# Antibody Fv variants against serine acetyltransferase

The target was serine acetyltransferase from Vibrionaceae.

Target sequence, possibly a single domain: MLLLIRLVTYCIRRILGINSQISYQCAIGRRVRLPHRGDGVIISKYASIGNGVTIFQQVTIGINESKDEKNKKIIIGDGCYISSGAKIISCRLGDNVKVAPNRVVYKDANDNETLL

Starting Fv, numbered sequentially along each chain: VH: QVQLVESGGGVVRPGRSLRLSCAASGFLLGFYSMNWVRQAPGKGLEWVAYIDDVYGEKYYRDSVKGRFTISRDDSKNTLYLQMNSLRTEDTAVYYCARTETKFDKSLGAYGYMDVWGLGTTVTVSS VL: DIVMTQSPLSLSVTPGEPASISCRSSQSLVDDYGNSMLDWYLQKPGHSPQLLIYLASKRYSGVPDRFSGSGSGTEYTLKISRVEAEDVGVYYCMQDYEMPYTFGQGTKLEIK

Here is the predicted structure of the unmutated complex.
Amino acid sequence: MLLLIRLVTYCIRRILGINSQISYQCAIGRRVRLPHRGDGVIISKYASIGNGVTIFQQVTIGINESKDEKNKKIIIGDGCYISSGAKIISCRLGDNVKVAPNRVVYKDANDNETLL
Amino acid sequence: QVQLVESGGGVVRPGRSLRLSCAASGFLLGFYSMNWVRQAPGKGLEWVAYIDDVYGEKYYRDSVKGRFTISRDDSKNTLYLQMNSLRTEDTAVYYCARTETKFDKSLGAYGYMDVWGLGTTVTVSS
Amino acid sequence: DIVMTQSPLSLSVTPGEPASISCRSSQSLVDDYGNSMLDWYLQKPGHSPQLLIYLASKRYSGVPDRFSGSGSGTEYTLKISRVEAEDVGVYYCMQDYEMPYTFGQGTKLEIK
Repeated sequence: MLLLIRLVTYCIRRILGINSQISYQCAIGRRVRLPHRGDGVIISKYASIGNGVTIFQQVTIGINESKDEKNKKIIIGDGCYISSGAKIISCRLGDNVKVAPNRVVYKDANDNETLL
Repeated sequence: QVQLVESGGGVVRPGRSLRLSCAASGFLLGFYSMNWVRQAPGKGLEWVAYIDDVYGEKYYRDSVKGRFTISRDDSKNTLYLQMNSLRTEDTAVYYCARTETKFDKSLGAYGYMDVWGLGTTVTVSS
Repeated sequence: DIVMTQSPLSLSVTPGEPASISCRSSQSLVDDYGNSMLDWYLQKPGHSPQLLIYLASKRYSGVPDRFSGSGSGTEYTLKISRVEAEDVGVYYCMQDYEMPYTFGQGTKLEIK
């Protein structure tokens, strides 16, 4: 029964073109927007996503596997704007941070910063 | 540093078309929703059109709906306004303006038009 | 459409004296989060508009503190505590509560 449900769910996602991998264990705030239905979005279980965050397609919010458990966390502040293809790796972003397309971010950023 | 510069204005007869451009420099256009605002000679400001940065949704004032099309090309860092079937009442200086959007934990999401272009003049006369 | 009505339409002020401009909306501009969705702009002679106040009362970066905004619901006020020569121009209120966004008629500020 459980194996059949997982198979059917997998097939439905492929038929509908759903290509996101968002861990059910990550904390996600209210009013998070996923343009393009979150296509290609990957969010680690180590992620904490603030309120009003926008996450464009093909974004990865992931970990640096070489860090210890406490330093793997990813913290995205409220109102952050994460453009398509950006990679946010084991760091803390303050509130209202803007991340340019395809930027790889692995260092902390202060509130209201624009990462080009 | 941060700047918007419009171009493409001119003098045309009613029923003709013009395409306005708004070039952004010093910032990435893709981060912002954008507006067109016009001002007829000796008159006040009038909002014309808006394009959303997240979903790309477009909104128009009723008097231009079906005739004007707002669009953006983020790879060229440029906003456009295609104006078809122009009328004499469309005569104005056209400004582009960016909308900055912020989130505050107590206020939620809010925005304002913080950077305005220099304006380009459109004259529609017979 | 929300109609925005400014008063007065013209204002002549002695330098150093205060000025007050009113803006009334045909319906409430307060959103579900309590924001008053009303901005103030100044258009100096020969220039494009510039933002002064957003959310009815918040000064935009770089705007002198002699400018202040207040109000809620349908009634809003822009005040200039001591008018300077550089404040000459046309002041517009604008609602961004709902589309189409609409401006007031403008208030022309002149120096006596």

All structures and binding effects here are model predictions, and experiments might show otherwise.

## 1. Heavy K102->N

In the starting design, the first parent, heavy K102 in CDR-H3 lay against target N96 and hydrogen-bonded to target N112. Asparagine was predicted to weaken binding greatly. No reliable pose emerged, but the shorter side chain may have been unable to reach N112.

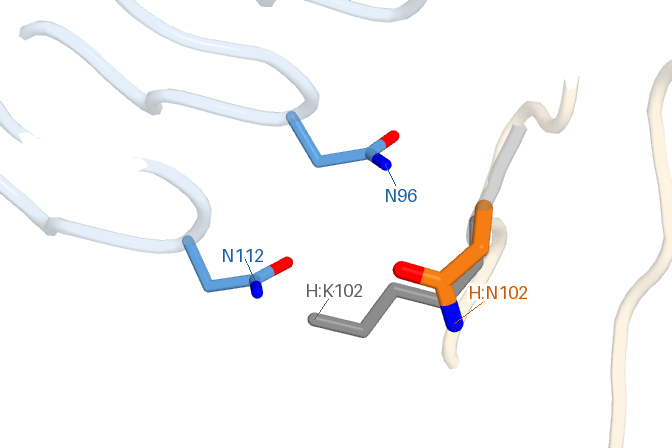
Heavy K102->N, with the old side chain gray, the new one orange, and target N96 and N112 blue. In every panel, a dashed line is a polar contact in that particular model; only those that persist from model to model count as bonds in the text.

## 2. Heavy Y55->A

Heavy Y55 in CDR-H2 rested on target R33 and P35. Trimming it to alanine was expected to hurt severely. The complex could not be modelled with confidence, so lost packing was only a possible cause.

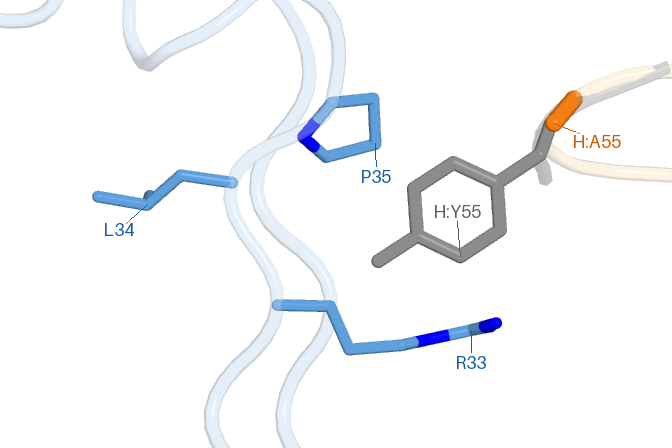
Heavy Y55->A beside target R33, L34 and P35.

## 3. Heavy F103->E

Heavy F103 in CDR-H3 touched target N51, G52, D78 and G79 and made a backbone hydrogen bond to target N96. Glutamate was predicted to strengthen binding, and this design became the parent. It kept those contacts and added a salt bridge to target R31, the likely source of the gain, although heavy Y55 lost contact with target R33.

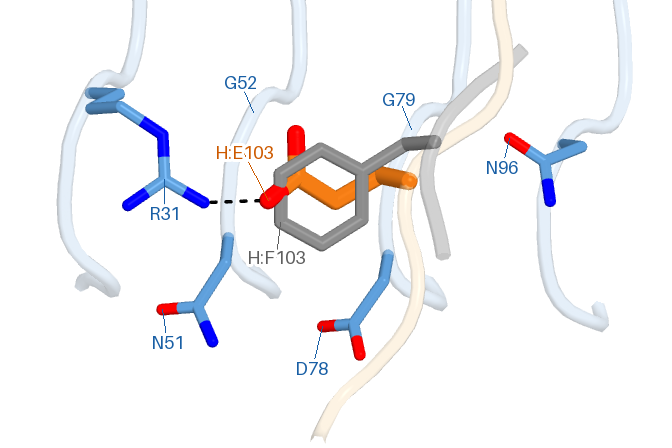
Heavy F103->E among target R31, N51, G52, D78, G79 and N96.

## 4. Heavy Y55->E

In the new parent, heavy Y55 packed only against target P35. Glutamate left predicted binding essentially unchanged, and tyrosine was retained. E55 still touched P35, while heavy V54 lost contact with target R33. A side chain long enough to reach P35 may suffice, though alanine had been tested in a different parent.

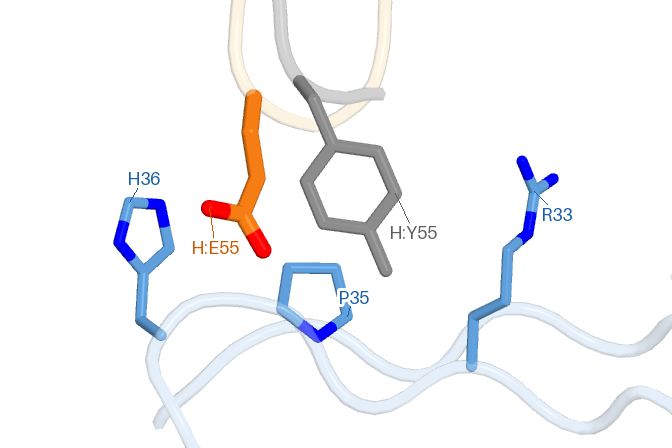
Heavy Y55->E near target R33, P35 and H36.

## 5. Heavy K102->N

With heavy E103 in place, heavy K102 still contacted target N96 and N112. A large loss of binding was again predicted for asparagine. The pose was too uncertain to interpret, but the added salt bridge apparently did not make lysine dispensable.

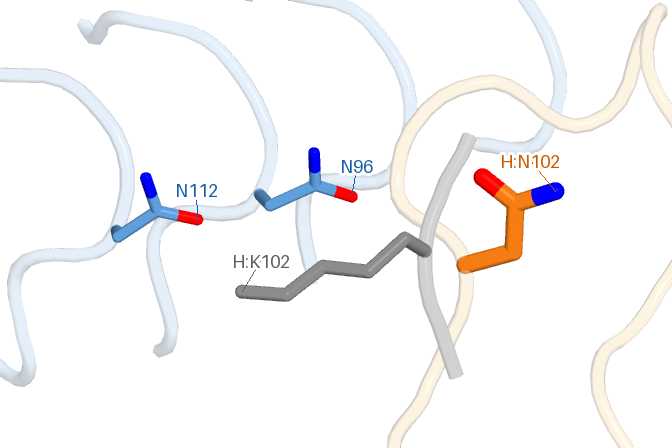
Heavy K102->N laid onto the parent's pose, with target N96 and N112.

## 6. Heavy G30->M

Heavy G30 in CDR-H1 offered only a backbone hydrogen bond to target Y81. Methionine was expected to help and was carried forward. The bond persisted, and the new side chain reached target P101, probably adding useful nonpolar contact with the proline ring.

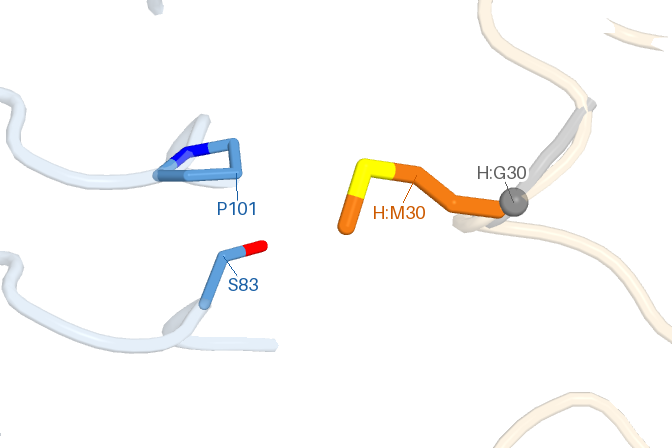
Heavy G30->M with target S83 and P101.

## 7. Heavy D53->N

In this parent, heavy D53 in CDR-H2 engaged target Y81 through a backbone hydrogen bond alone. The mutation was predicted to strengthen binding, making this design the parent. N53 kept the bond and packed against Y81, as aspartate had in the starting design. A neutral amide may sit more easily beside that ring than a carboxylate. Elsewhere, heavy K102 now lay near the similarly charged target K98.

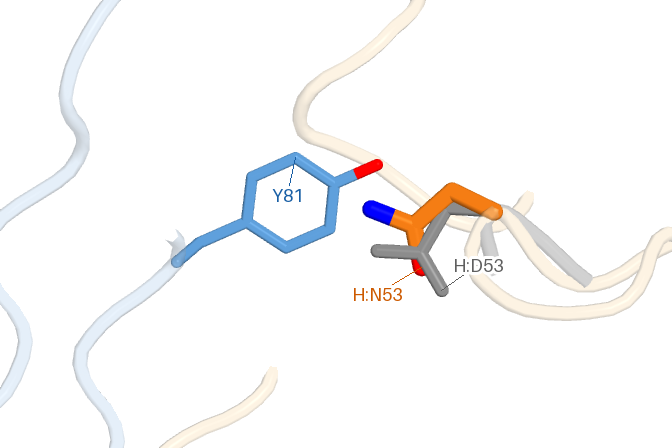
Heavy D53->N next to target Y81.

## 8. Heavy E103->R

Heavy E103 formed a salt bridge with target R31 and contacted target N51, G52, D78, G79 and N96. Reversing its charge was expected to hurt. Arginine placed a positive charge near R31, probably turning attraction into repulsion, and no longer touched G79. Heavy V54 also lost its packing against target P35.

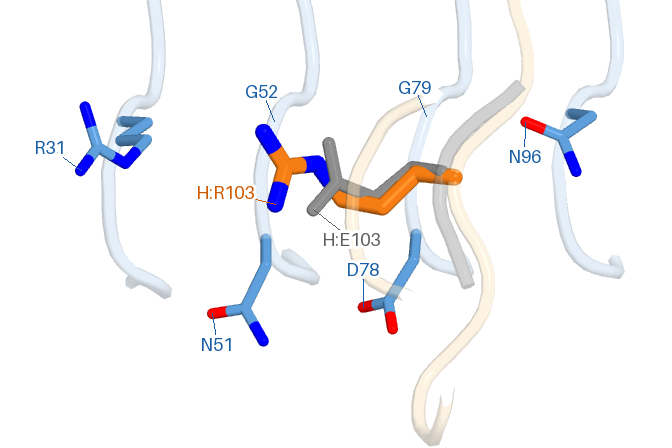
Heavy E103->R among target R31, N51, G52, D78, G79 and N96.

## 9. Heavy K102->R

Heavy K102 touched target N96 and hydrogen-bonded to target N112, close to target K98. Arginine was predicted to weaken binding sharply. It only grazed N96 and lost the N112 bond, suggesting that the shape of lysine mattered and positive charge alone was insufficient.

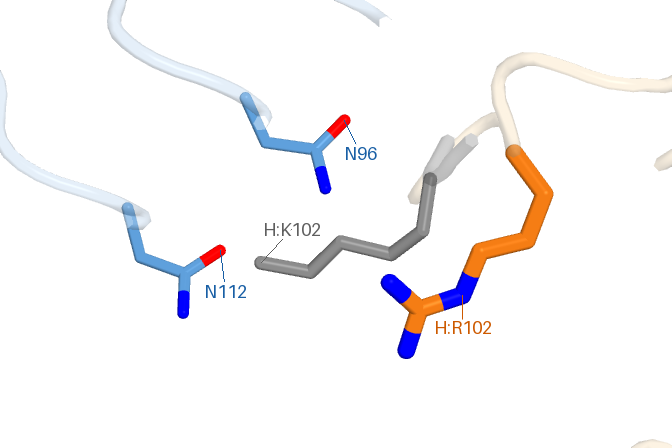
Heavy K102->R with target N96 and N112.

## 10. Heavy E103->Y

Tyrosine replaced the heavy glutamate that paired with target R31 and lay against the nearby loops. Weaker binding was predicted. Y103 retained target N51, G52, D78 and N96 as partners but lost G79 and the salt bridge, while heavy K105 gained packing against D78. Like phenylalanine and arginine, it probably fell short for lack of a negative charge.

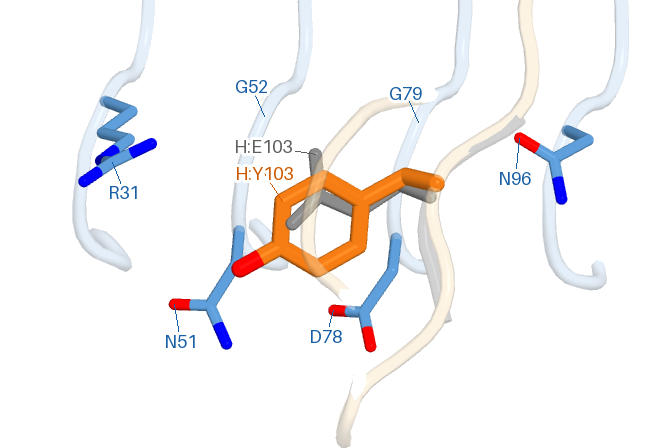
Heavy E103->Y among target R31, N51, G52, D78, G79 and N96.

## 11. Heavy Y32->D

Heavy Y32 in CDR-H1 leaned on target K98. Aspartate was expected to hurt badly, even though it formed a salt bridge with K98 and heavy F31 gained contact with target L116. Aromatic packing was perhaps worth more than another acid beside a lysine already paired with heavy E100.

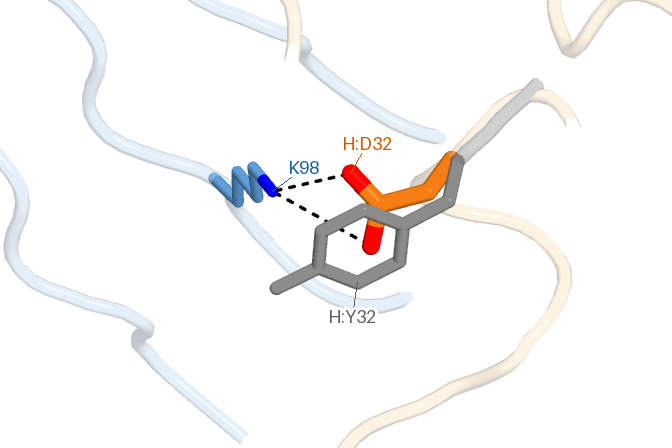
Heavy Y32->D beside target K98.

## 12. Heavy V54->Q

Heavy V54 in CDR-H2 nestled against target R33, P35 and T54. Glutamine was predicted to weaken binding. It traded that packing for a hydrogen bond to T54, suggesting that a compact nonpolar side chain suited this patch better.

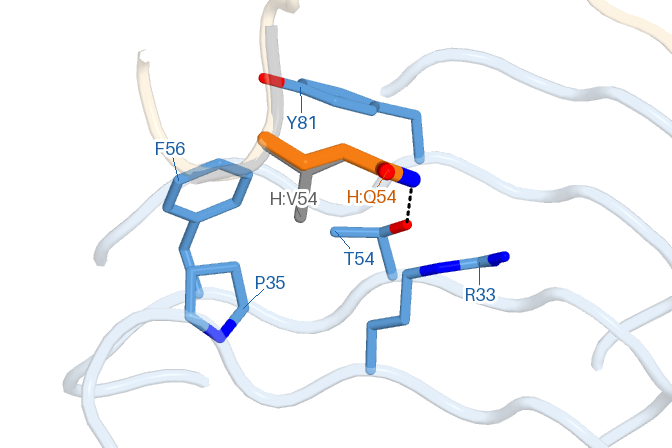
Heavy V54->Q with target R33, P35, T54, F56 and Y81.

## 13. Heavy K105->Y

Heavy K105 in CDR-H3 made only glancing contact with target D78. With tyrosine, predicted binding was much weaker. The new residue also just brushed D78, and heavy F31 lost contact with target A100. These contacts did not explain so large an effect, although longer-range attraction between lysine and D78 may have mattered.

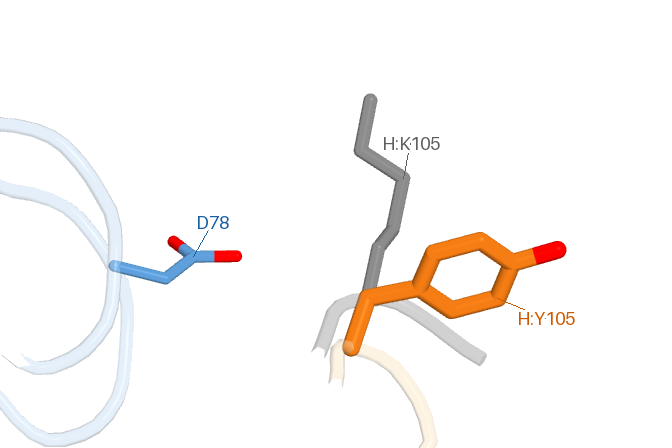
Heavy K105->Y near target D78.

## 14. Heavy F31->W

Heavy F31 in CDR-H1 sat among target Y81, K98, V99, A100 and T114. Enlarging it to tryptophan was expected to hurt. W31 kept those partners, reached target L116 and hydrogen-bonded to target S83, so the contacts did not account for the loss. The bigger ring may have strained the fit.

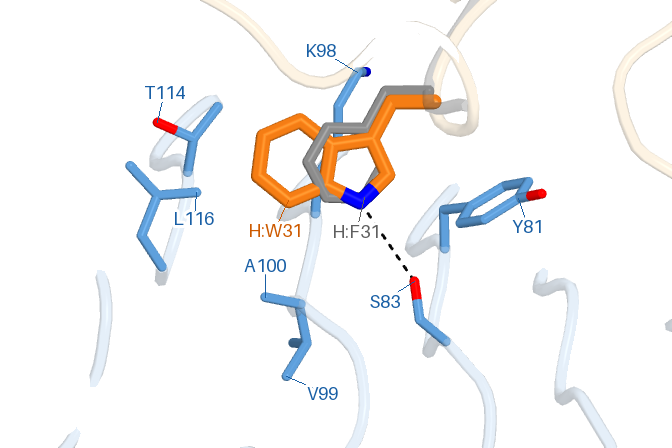
Heavy F31->W among target Y81, S83, K98, V99, A100, T114 and L116.

## 15. Heavy K102->Q

Glutamine replaced the heavy lysine that contacted target N96 and N112 near target K98. The mutation was predicted to weaken binding substantially. Q102 scarcely reached N96 and made no bond to N112, and heavy V54 lost contact with target P35. Any relief of repulsion from K98 seemed too small to compensate.

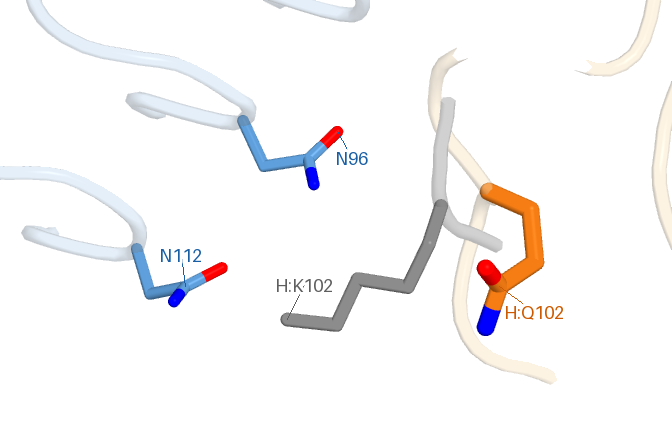
Heavy K102->Q with target N96 and N112.

## 16. Heavy K102->N

Heavy K102, still against target N96 and bonded to target N112, was changed to asparagine in the current parent. Once more, this was expected to hurt greatly. N102 touched N96 but missed N112. Heavy E103 lost its salt bridge to target R31 and its contacts with target N51 and G52, while light Y33 gained packing against R31. Lysine may therefore also have helped to position its neighbour.

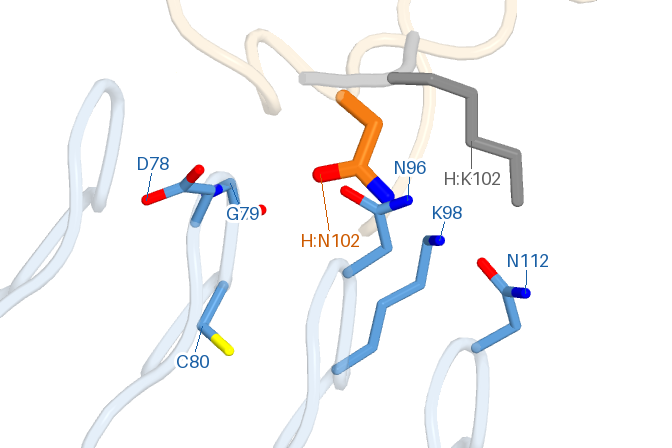
Heavy K102->N with target D78, G79, C80, N96, K98 and N112.

## Final design and target preferences

Design 7 ranked best. It carried heavy G30->M + D53->N + F103->E and was predicted to bind far more strongly than the starting design, with a confidently modelled interface.

Final sequence: VH: QVQLVESGGGVVRPGRSLRLSCAASGFLLMFYSMNWVRQAPGKGLEWVAYIDNVYGEKYYRDSVKGRFTISRDDSKNTLYLQMNSLRTEDTAVYYCARTETKEDKSLGAYGYMDVWGLGTTVTVSS VL: DIVMTQSPLSLSVTPGEPASISCRSSQSLVDDYGNSMLDWYLQKPGHSPQLLIYLASKRYSGVPDRFSGSGSGTEYTLKISRVEAEDVGVYYCMQDYEMPYTFGQGTKLEIK

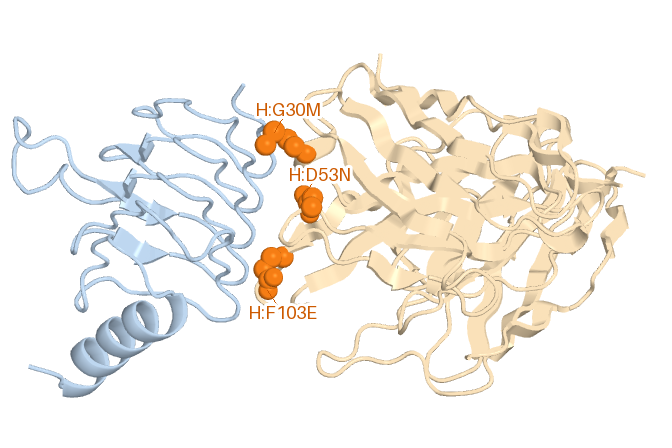
The final complex, with the target pale blue, the Fv pale orange and the side chains that differ from the start as orange spheres.

The predictions favored an interface carried mainly by the heavy chain. In CDR-H3, they favored glutamate at heavy 103 opposite target R31, lysine at heavy 102 to reach target N112, and, for less clear reasons, lysine at heavy 105. In CDR-H1, they preferred methionine at heavy 30 against target P101, phenylalanine at heavy 31 and tyrosine at heavy 32 against target K98. In CDR-H2, they preferred a neutral amide at heavy 53 beside target Y81 and a compact nonpolar residue at heavy 54, while heavy 55 could reach target P35 with either tyrosine or glutamate. Heavy L28, heavy E100 and light Y33 also made contacts but were not varied.

The changes to avoid, according to the predictions, were arginine or an amide at heavy 102, a positive or aromatic residue at heavy 103, tyrosine at heavy 105, tryptophan at heavy 31, alanine at heavy 55, and trading packing for a polar bond at heavy 32 or 54.